The surface covered by this 70-residue minibinder was a mix of helices, strands and loops, with hydrophobic patches lying among charged side chains. It belonged to the nucleotidyltransferase AbiEii toxin of a type IV toxin-antitoxin system from Silvimonas, possibly represented here by a single domain.

Target sequence: MFTLSRIESDLLSQLLRYHVSFVIVGSKAMQLLGLPREALDLNLLIDRRDDNLKRLVDAFSVPPEKTAAFLLQMSRFGGVLNVPQQRPFLYRLFTIREGQDYDEIHRRAIPLQIGDEHFCFASVVDQSAMKIILIREGQYELDRGNHAEEVTRLLQNQLRRDVDDLEILRGL

Starting binder sequence: MDYSKEEIVELLNSNFGFDFEPANVHDVESEEEDGNTLITFYIEYDGRIERVTIILDSDGNLIAVEIKRR

Structure prediction before any mutation:
Amino acid sequence: MFTLSRIESDLLSQLLRYHVSFVIVGSKAMQLLGLPREALDLNLLIDRRDDNLKRLVDAFSVPPEKTAAFLLQMSRFGGVLNVPQQRPFLYRLFTIREGQDYDEIHRRAIPLQIGDEHFCFASVVDQSAMKIILIREGQYELDRGNHAEEVTRLLQNQLRRDVDDLEILRGL
Amino acid sequence: MDYSKEEIVELLNSNFGFDFEPANVHDVESEEEDGNTLITFYIEYDGRIERVTIILDSDGNLIAVEIKRR
């Protein structure tokens, strides 16, 4: 069930080469716990402290004239980084916004070895905590109302999936 | 300033190389803050939905993207 494409593997290897601190989260991390989730992209929780973000800039070869904007985006909220002109693959980088402690998440993270390379992915406790936040945010968005019908449908489907995932995580 | 779905898609596709369509964008809201324009919308793709805020400077250059959900 857990899979990495060659492009995803190359990205992870590049981040390791530049000593970027990160934790695998999202659907890939759920697959590593055995959840029956399709994972279409790679989601990484990134340490947002200045030293680590500088290493990230180096790992992505961010041009000097774009470095300030990149750092601003990553230091505030993180974001979706898709650079088809440089990298034809979609992946997502996140920094912690919900008051979570990166060092504690990283300390609890489960080791993952692929070949000679060592990674880590979020623990059951931290994946559960992330789902609780997503469920609360999804409920808030639905309660605000006044959405297009398609938005409401997709938000309801997403909320249902997050609740199902949390129930499974709590049984582990 | 009010941004159309077409303008939002053009900004995203041109800055990030996406291939979104205006139909992928929903519930657009905009506001001004300290000379910047903040545009918040839902983007849907592959059965997923995310709430996104993009931030434009006074010249219309995209300077940040914030994702409220994964």

All structures and binding outcomes here came from computation, and none was measured. Each step made one or more swaps in the binder and was compared with the working design, the best one up to that point.

## Step 1: Ile49Ser/Glu50Ser

With Ile49Ser/Glu50Ser, predicted affinity was far lower. In the binder's third strand, Ile49 had rested against the target's helical residues Val151, Leu154 and Leu155, while Glu50 formed a salt bridge with the target's Arg92. The variant could not be placed reliably. Serine offers neither hydrophobic bulk nor charge, so either loss could have been responsible.

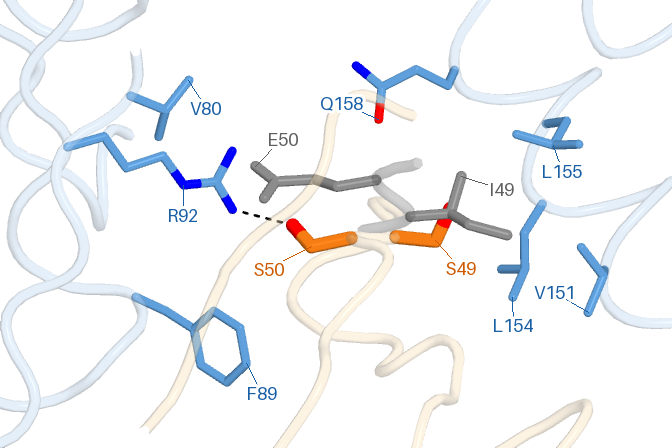
Ile49Ser/Glu50Ser near the target's Arg92, Val151, Leu154 and Leu155, with old side chains gray, new ones orange and target residues blue. Throughout, dashed lines are the polar contacts of just the one model drawn; some don't hold up in repeat predictions, and the text doesn't count them.

## Step 2: Phe18Leu/Arg51Tyr

Phe18Leu/Arg51Tyr underperformed in silico. The binder's loop residue Phe18 had lain against the target's Asn82 and Leu90, and Arg51, in the third strand, had paired with the target's Glu141. Leucine lacks a flat aromatic face and tyrosine cannot make a salt bridge, but with no dependable model of the complex, these explanations remained tentative.

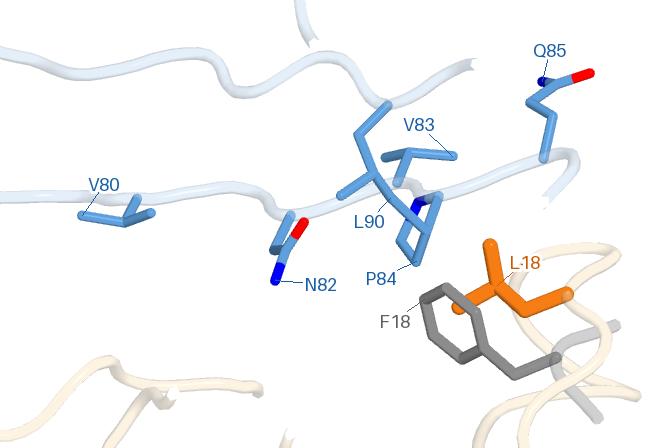
Phe18Leu beside the target's Asn82 and Leu90.

## Step 3: Tyr42Val/Lys68Gln

The predicted effect of Tyr42Val/Lys68Gln was strongly negative, and the binder's position became uncertain. Tyr42, in its second strand, had hydrogen-bonded to the target's Glu141 and nestled against His147, Val151 and Leu155. Valine has neither the reach nor the hydroxyl for that role. Since the binder's loop residue Lys68 had no consistent partner, losing tyrosine was the likelier cause, though it was not tested alone.

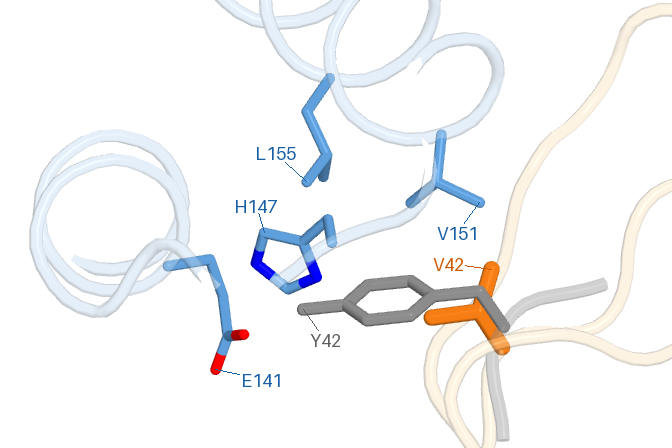
Tyr42Val with the target's Glu141, His147, Val151 and Leu155.

## Step 4: Phe16Tyr

Phe16Tyr outperformed the starting binder in silico and became the working design. Phenylalanine, in the binder's first helix, had grazed the target's Asn82, Pro84 and Gln85, whereas tyrosine only brushed Pro84. Elsewhere, the binder's Arg70 settled against the target's Arg92. A hydroxyl might suit this partly polar edge, but the contacts did not clearly explain the gain.

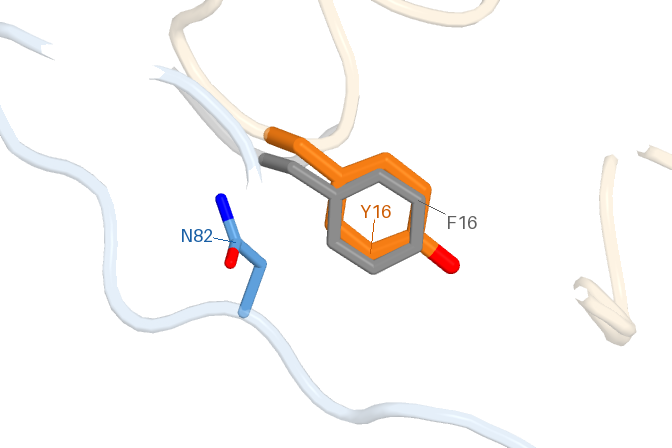
Phe16Tyr near the target's Asn82.

## Step 5: Tyr16Ala/Glu29Ile

Predicted affinity fell with Tyr16Ala/Glu29Ile. Alanine, like the ring it replaced, made only glancing contact with the target loop around Pro84. In the binder's first strand, Glu29 had formed a salt bridge with the target's Arg144, and isoleucine found no lasting partner. The missing charge pair plausibly contributed, although packing against the target's Phe77, Glu141 and His147 was also lost elsewhere.

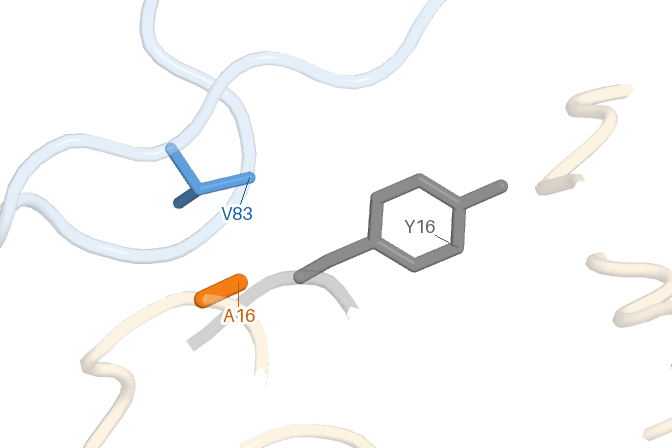
Tyr16Ala near the target's Val83.

## Step 6: Ile49Leu/Ala64Leu

Ile49Leu/Ala64Leu had a negative predicted effect. Leu49 kept isoleucine's hydrophobic partners and added a backbone hydrogen bond to the target's Gln158. In the binder's fourth strand, Leu64 leaned on the target's Gln73, where alanine had met Phe77. The binder's Ile55 also left Phe77, and its Arg70 left Arg92. The bulkier residue at 64 may have disturbed the fit, though the change of branching at 49 could also have mattered.

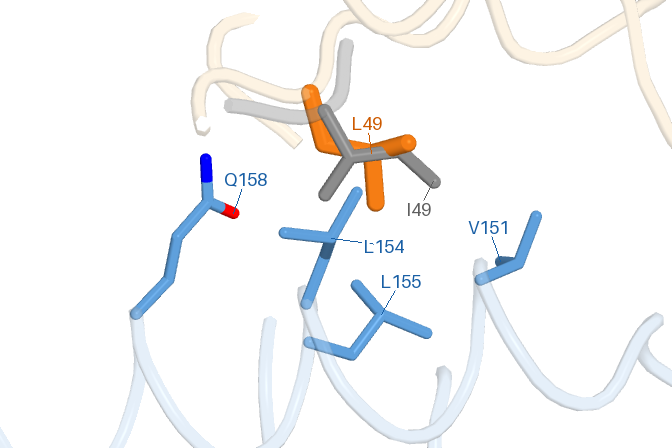
Ile49Leu with the target's Val151, Leu154, Leu155 and Gln158.

## Step 7: Tyr16Met/Val65Ala

Tyr16Met/Val65Ala underperformed the working design in silico. Methionine lay against the target's Leu81, in place of tyrosine's light touch on Pro84. In the binder's fourth strand, Ala65 preserved valine's backbone hydrogen bond to the target's Gln73. These contacts did not account for the decline, although alanine generally supports a strand less well than valine.

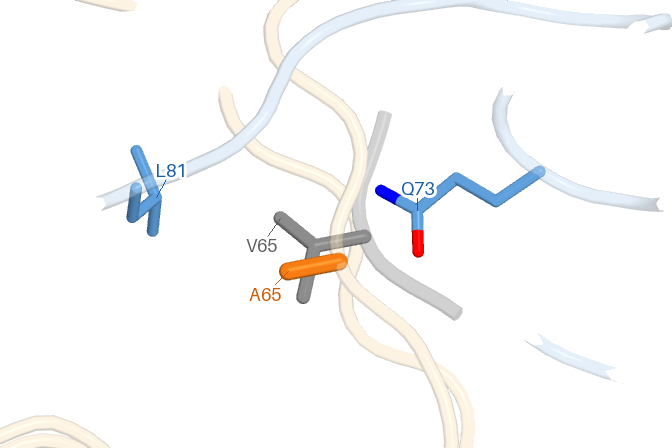
Val65Ala near the target's Gln73 and Leu81.

## Step 8: Tyr42Trp/Glu50Arg

For Tyr42Trp/Glu50Arg, predicted affinity was lower. Tryptophan still covered the target's Val151 and Leu155, but lost His147 and lay against Glu141 without tyrosine's hydrogen bond. Arg50 put a positive charge beside the target's Arg92, which glutamate had attracted. It did pair with the target's Asp41, but the binder's Arg48 lost its own bridge to that residue. Both swaps thus appeared to spoil polar matches.

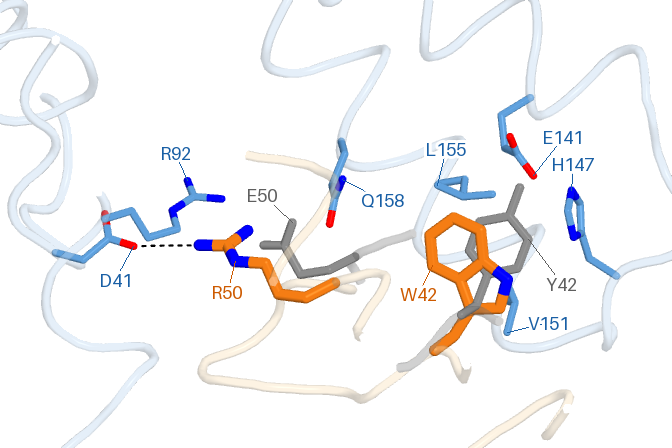
Tyr42Trp/Glu50Arg with the target's Asp41, Arg92, Glu141, His147, Val151 and Leu155.

## Step 9: Asp27Glu/Arg51Lys

Asp27Glu/Arg51Lys raised predicted affinity, and both swaps entered the working design. In a binder loop, Glu27 kept aspartate's hydrogen bonds to the target's His147 and the backbone of Ala148, while its longer chain also reached Val151. Lys51 preserved the salt bridge to the target's Glu141 and remained close to the like-charged Arg144. Elsewhere, the binder's Arg70 moved off the target's Arg92, and its Phe18 met Val80. Added packing and reduced repulsion may both have helped.

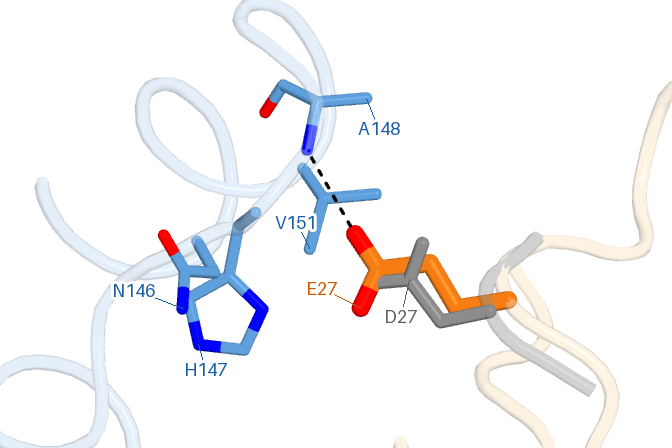
Asp27Glu beside the target's His147, Ala148 and Val151.

## Step 10: Lys68Arg/Arg69Pro

The predicted effect of Lys68Arg/Arg69Pro was positive, and the pair was carried forward. In the binder's terminal loop, Lys68 had only grazed the target's Glu137. Arg68 formed a salt bridge with it, along with a backbone hydrogen bond to the target's Arg92. Arg69 had skimmed a broad area, whereas proline sat firmly against the target's Asn43, Phe94 and Arg97.

Proline restricts backbone motion and may have steadied this tail. However, the binder also shifted on the target: its Tyr16 now met Val80 and Asn82, and its Phe18 left Val80, Asn82 and Leu90 for Gln85. The gain could not be assigned to one swap.

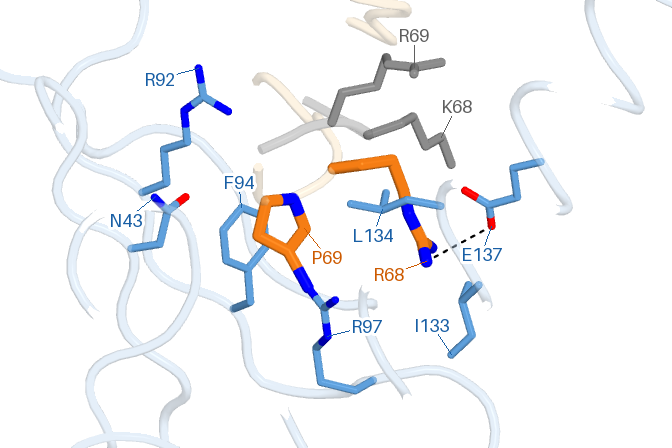
Lys68Arg/Arg69Pro with the target's Asn43, Arg92, Phe94, Arg97 and Glu137, the old binder overlaid on the new pose.

## Step 11: Val65Met/Arg70Gln

Val65Met/Arg70Gln lowered predicted affinity. Methionine kept the bond to the target's Gln73 and reached Phe89, but lost valine's backbone pairing with Val80. The binder's terminal Arg70 had made a salt bridge with the target's Asp162, a backbone bond with Ser27 and contact with Gln158. Neutral glutamine merely rested on the target's Arg92. Either lost anchor could have outweighed the new packing.

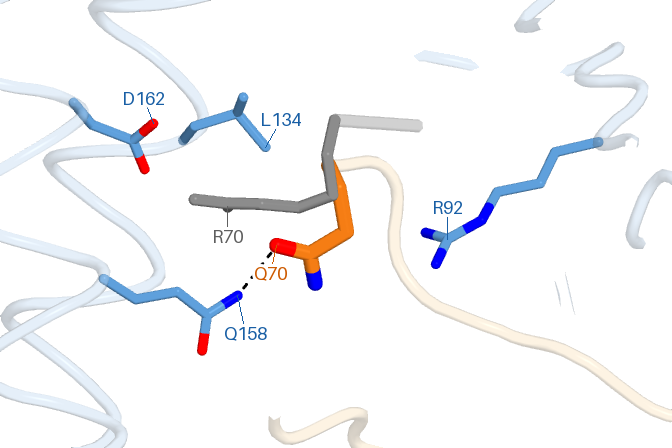
Arg70Gln with the target's Arg92, Gln158 and Asp162.

## Step 12: Glu66Lys

On its own, Glu66Lys underperformed in silico. Glu66, in the binder's fourth strand, had formed a salt bridge with the target's Arg76, whereas lysine only brushed Phe77. The binder's Glu33 lost its bridge to Arg76 too. This single swap suggested that the target's arginine was better served by an acidic neighbor than a basic one.

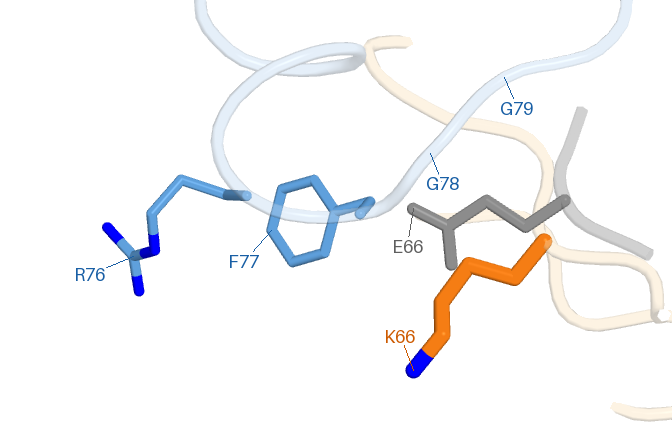
Glu66Lys near the target's Arg76 and Phe77.

## Step 13: Glu33Lys/Glu44Arg

Glu33Lys/Glu44Arg was predicted to have a negative effect. In the binder's first strand, Lys33 replaced attraction to the target's Arg76 with likely repulsion. In the second strand, Glu44 had sat near the target's like-charged Glu150. Arg44 lay against that residue and kept contact with Leu154, but formed no salt bridge. Any relief there was apparently outweighed, perhaps by the mismatch at Arg76.

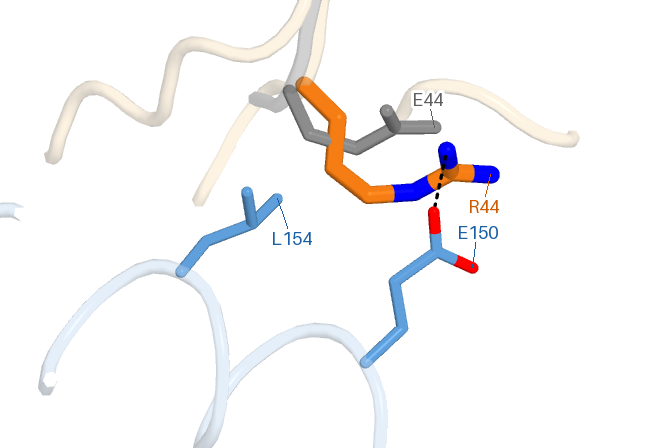
Glu44Arg beside the target's Glu150 and Leu154.

## Step 14: Ile55Val/Val65Met

Predicted affinity dropped with Ile55Val/Val65Met. In the binder's third strand, the shorter Val55 touched the target's Phe77, where isoleucine had rested on Arg76. Met65 again reached the target's Phe89 and lost the backbone bond with Val80, while the binder's Val52 left Phe89. The repeat suggested that methionine disturbed backbone pairing, although it was never tried alone.

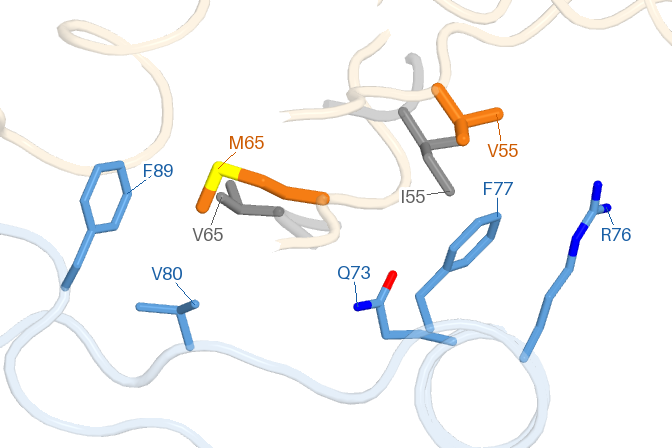
Ile55Val/Val65Met with the target's Arg76, Phe77, Val80 and Phe89.

## Step 15: Tyr45Trp/Ile49Val

In silico, Tyr45Trp/Ile49Val underperformed. Tryptophan, in the binder's second strand, covered the target's Pro88 and Phe89 as tyrosine had. Val49 gained a backbone hydrogen bond to the target's Gln158 but no longer reached Val151. The binder's Glu33 and Asp46 also lost their salt bridges to the target's Arg76 and Arg87, respectively. Thinner hydrophobic coverage and lost charge pairs were both plausible causes.

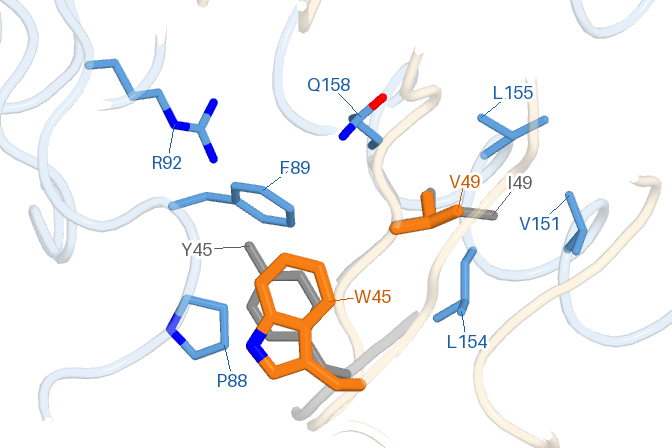
Tyr45Trp/Ile49Val with the target's Pro88, Phe89, Val151, Leu154 and Leu155.

## Step 16: Glu33Ile/Arg48Lys

Glu33Ile/Arg48Lys gave lower predicted affinity. Isoleucine could not replace the salt bridge to the target's Arg76 and made no stable contact. In the binder's third strand, Lys48 kept arginine's charge but lost its bridge to the target's Asp41, only grazing Leu154. Arginine's longer reach may have mattered, though the two losses could not be separated.

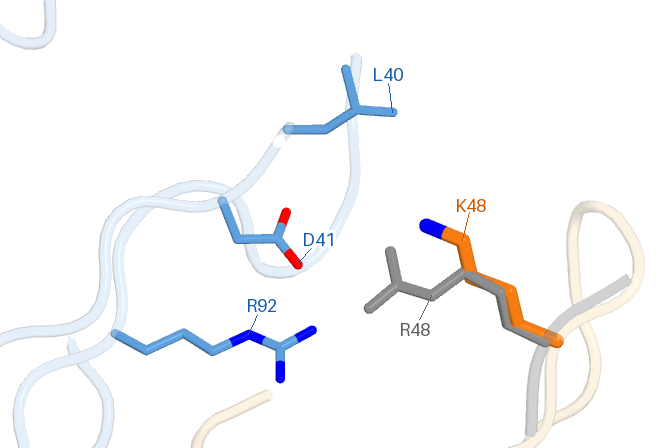
Arg48Lys near the target's Leu40 and Asp41.

## What the predictions favored

The best design emerged at step 10 and carried Phe16Tyr/Asp27Glu/Arg51Lys/Lys68Arg/Arg69Pro. It far outperformed the starting binder in silico, with a confidently modelled interface.

Final binder sequence: MDYSKEEIVELLNSNYGFDFEPANVHEVESEEEDGNTLITFYIEYDGRIEKVTIILDSDGNLIAVEIRPR

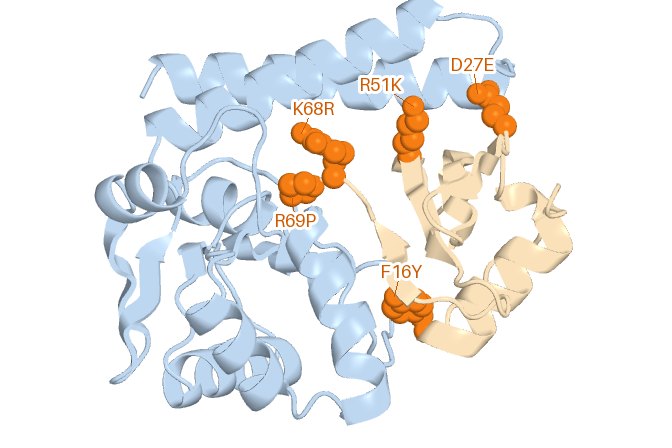
The whole final complex, with the target pale blue, the binder pale orange and side chains that differ from the start as orange spheres.

Most swaps came in pairs, so preferences at single positions were largely inferred. The predictions favored hydrophobic cover for the target's Val151, Leu154 and Leu155, supplied by the binder's Ile49 and Tyr42, whose hydroxyl could also bond to Glu141. The target's Pro88 and Phe89 were covered by the binder's aromatic Phe18, Phe20 and Tyr45. Near the target's Val80, the preferred arrangement had tyrosine at binder position 16 and valine at 65, with its backbone pairing intact.

Around these patches, the predictions favored complementary charges. The binder's acidic Glu33 and Glu66 faced the target's Arg76, Glu50 faced Arg92, and Glu29 faced Arg144, while its Glu27 hydrogen-bonded to His147. Its basic Arg48, Lys51, Arg68 and Arg70 met the target's Asp41, Glu141, Glu137 and Asp162, respectively, and its rigid Pro69 fitted against Phe94.

The changes to avoid, by these predictions, were positive charges facing the target's Arg76 or Arg92, removal of established salt bridges, and small side chains at binder positions 42 and 49. Extra bulk at 42, 45, 64 or 65 brought no predicted gain in the combinations tried.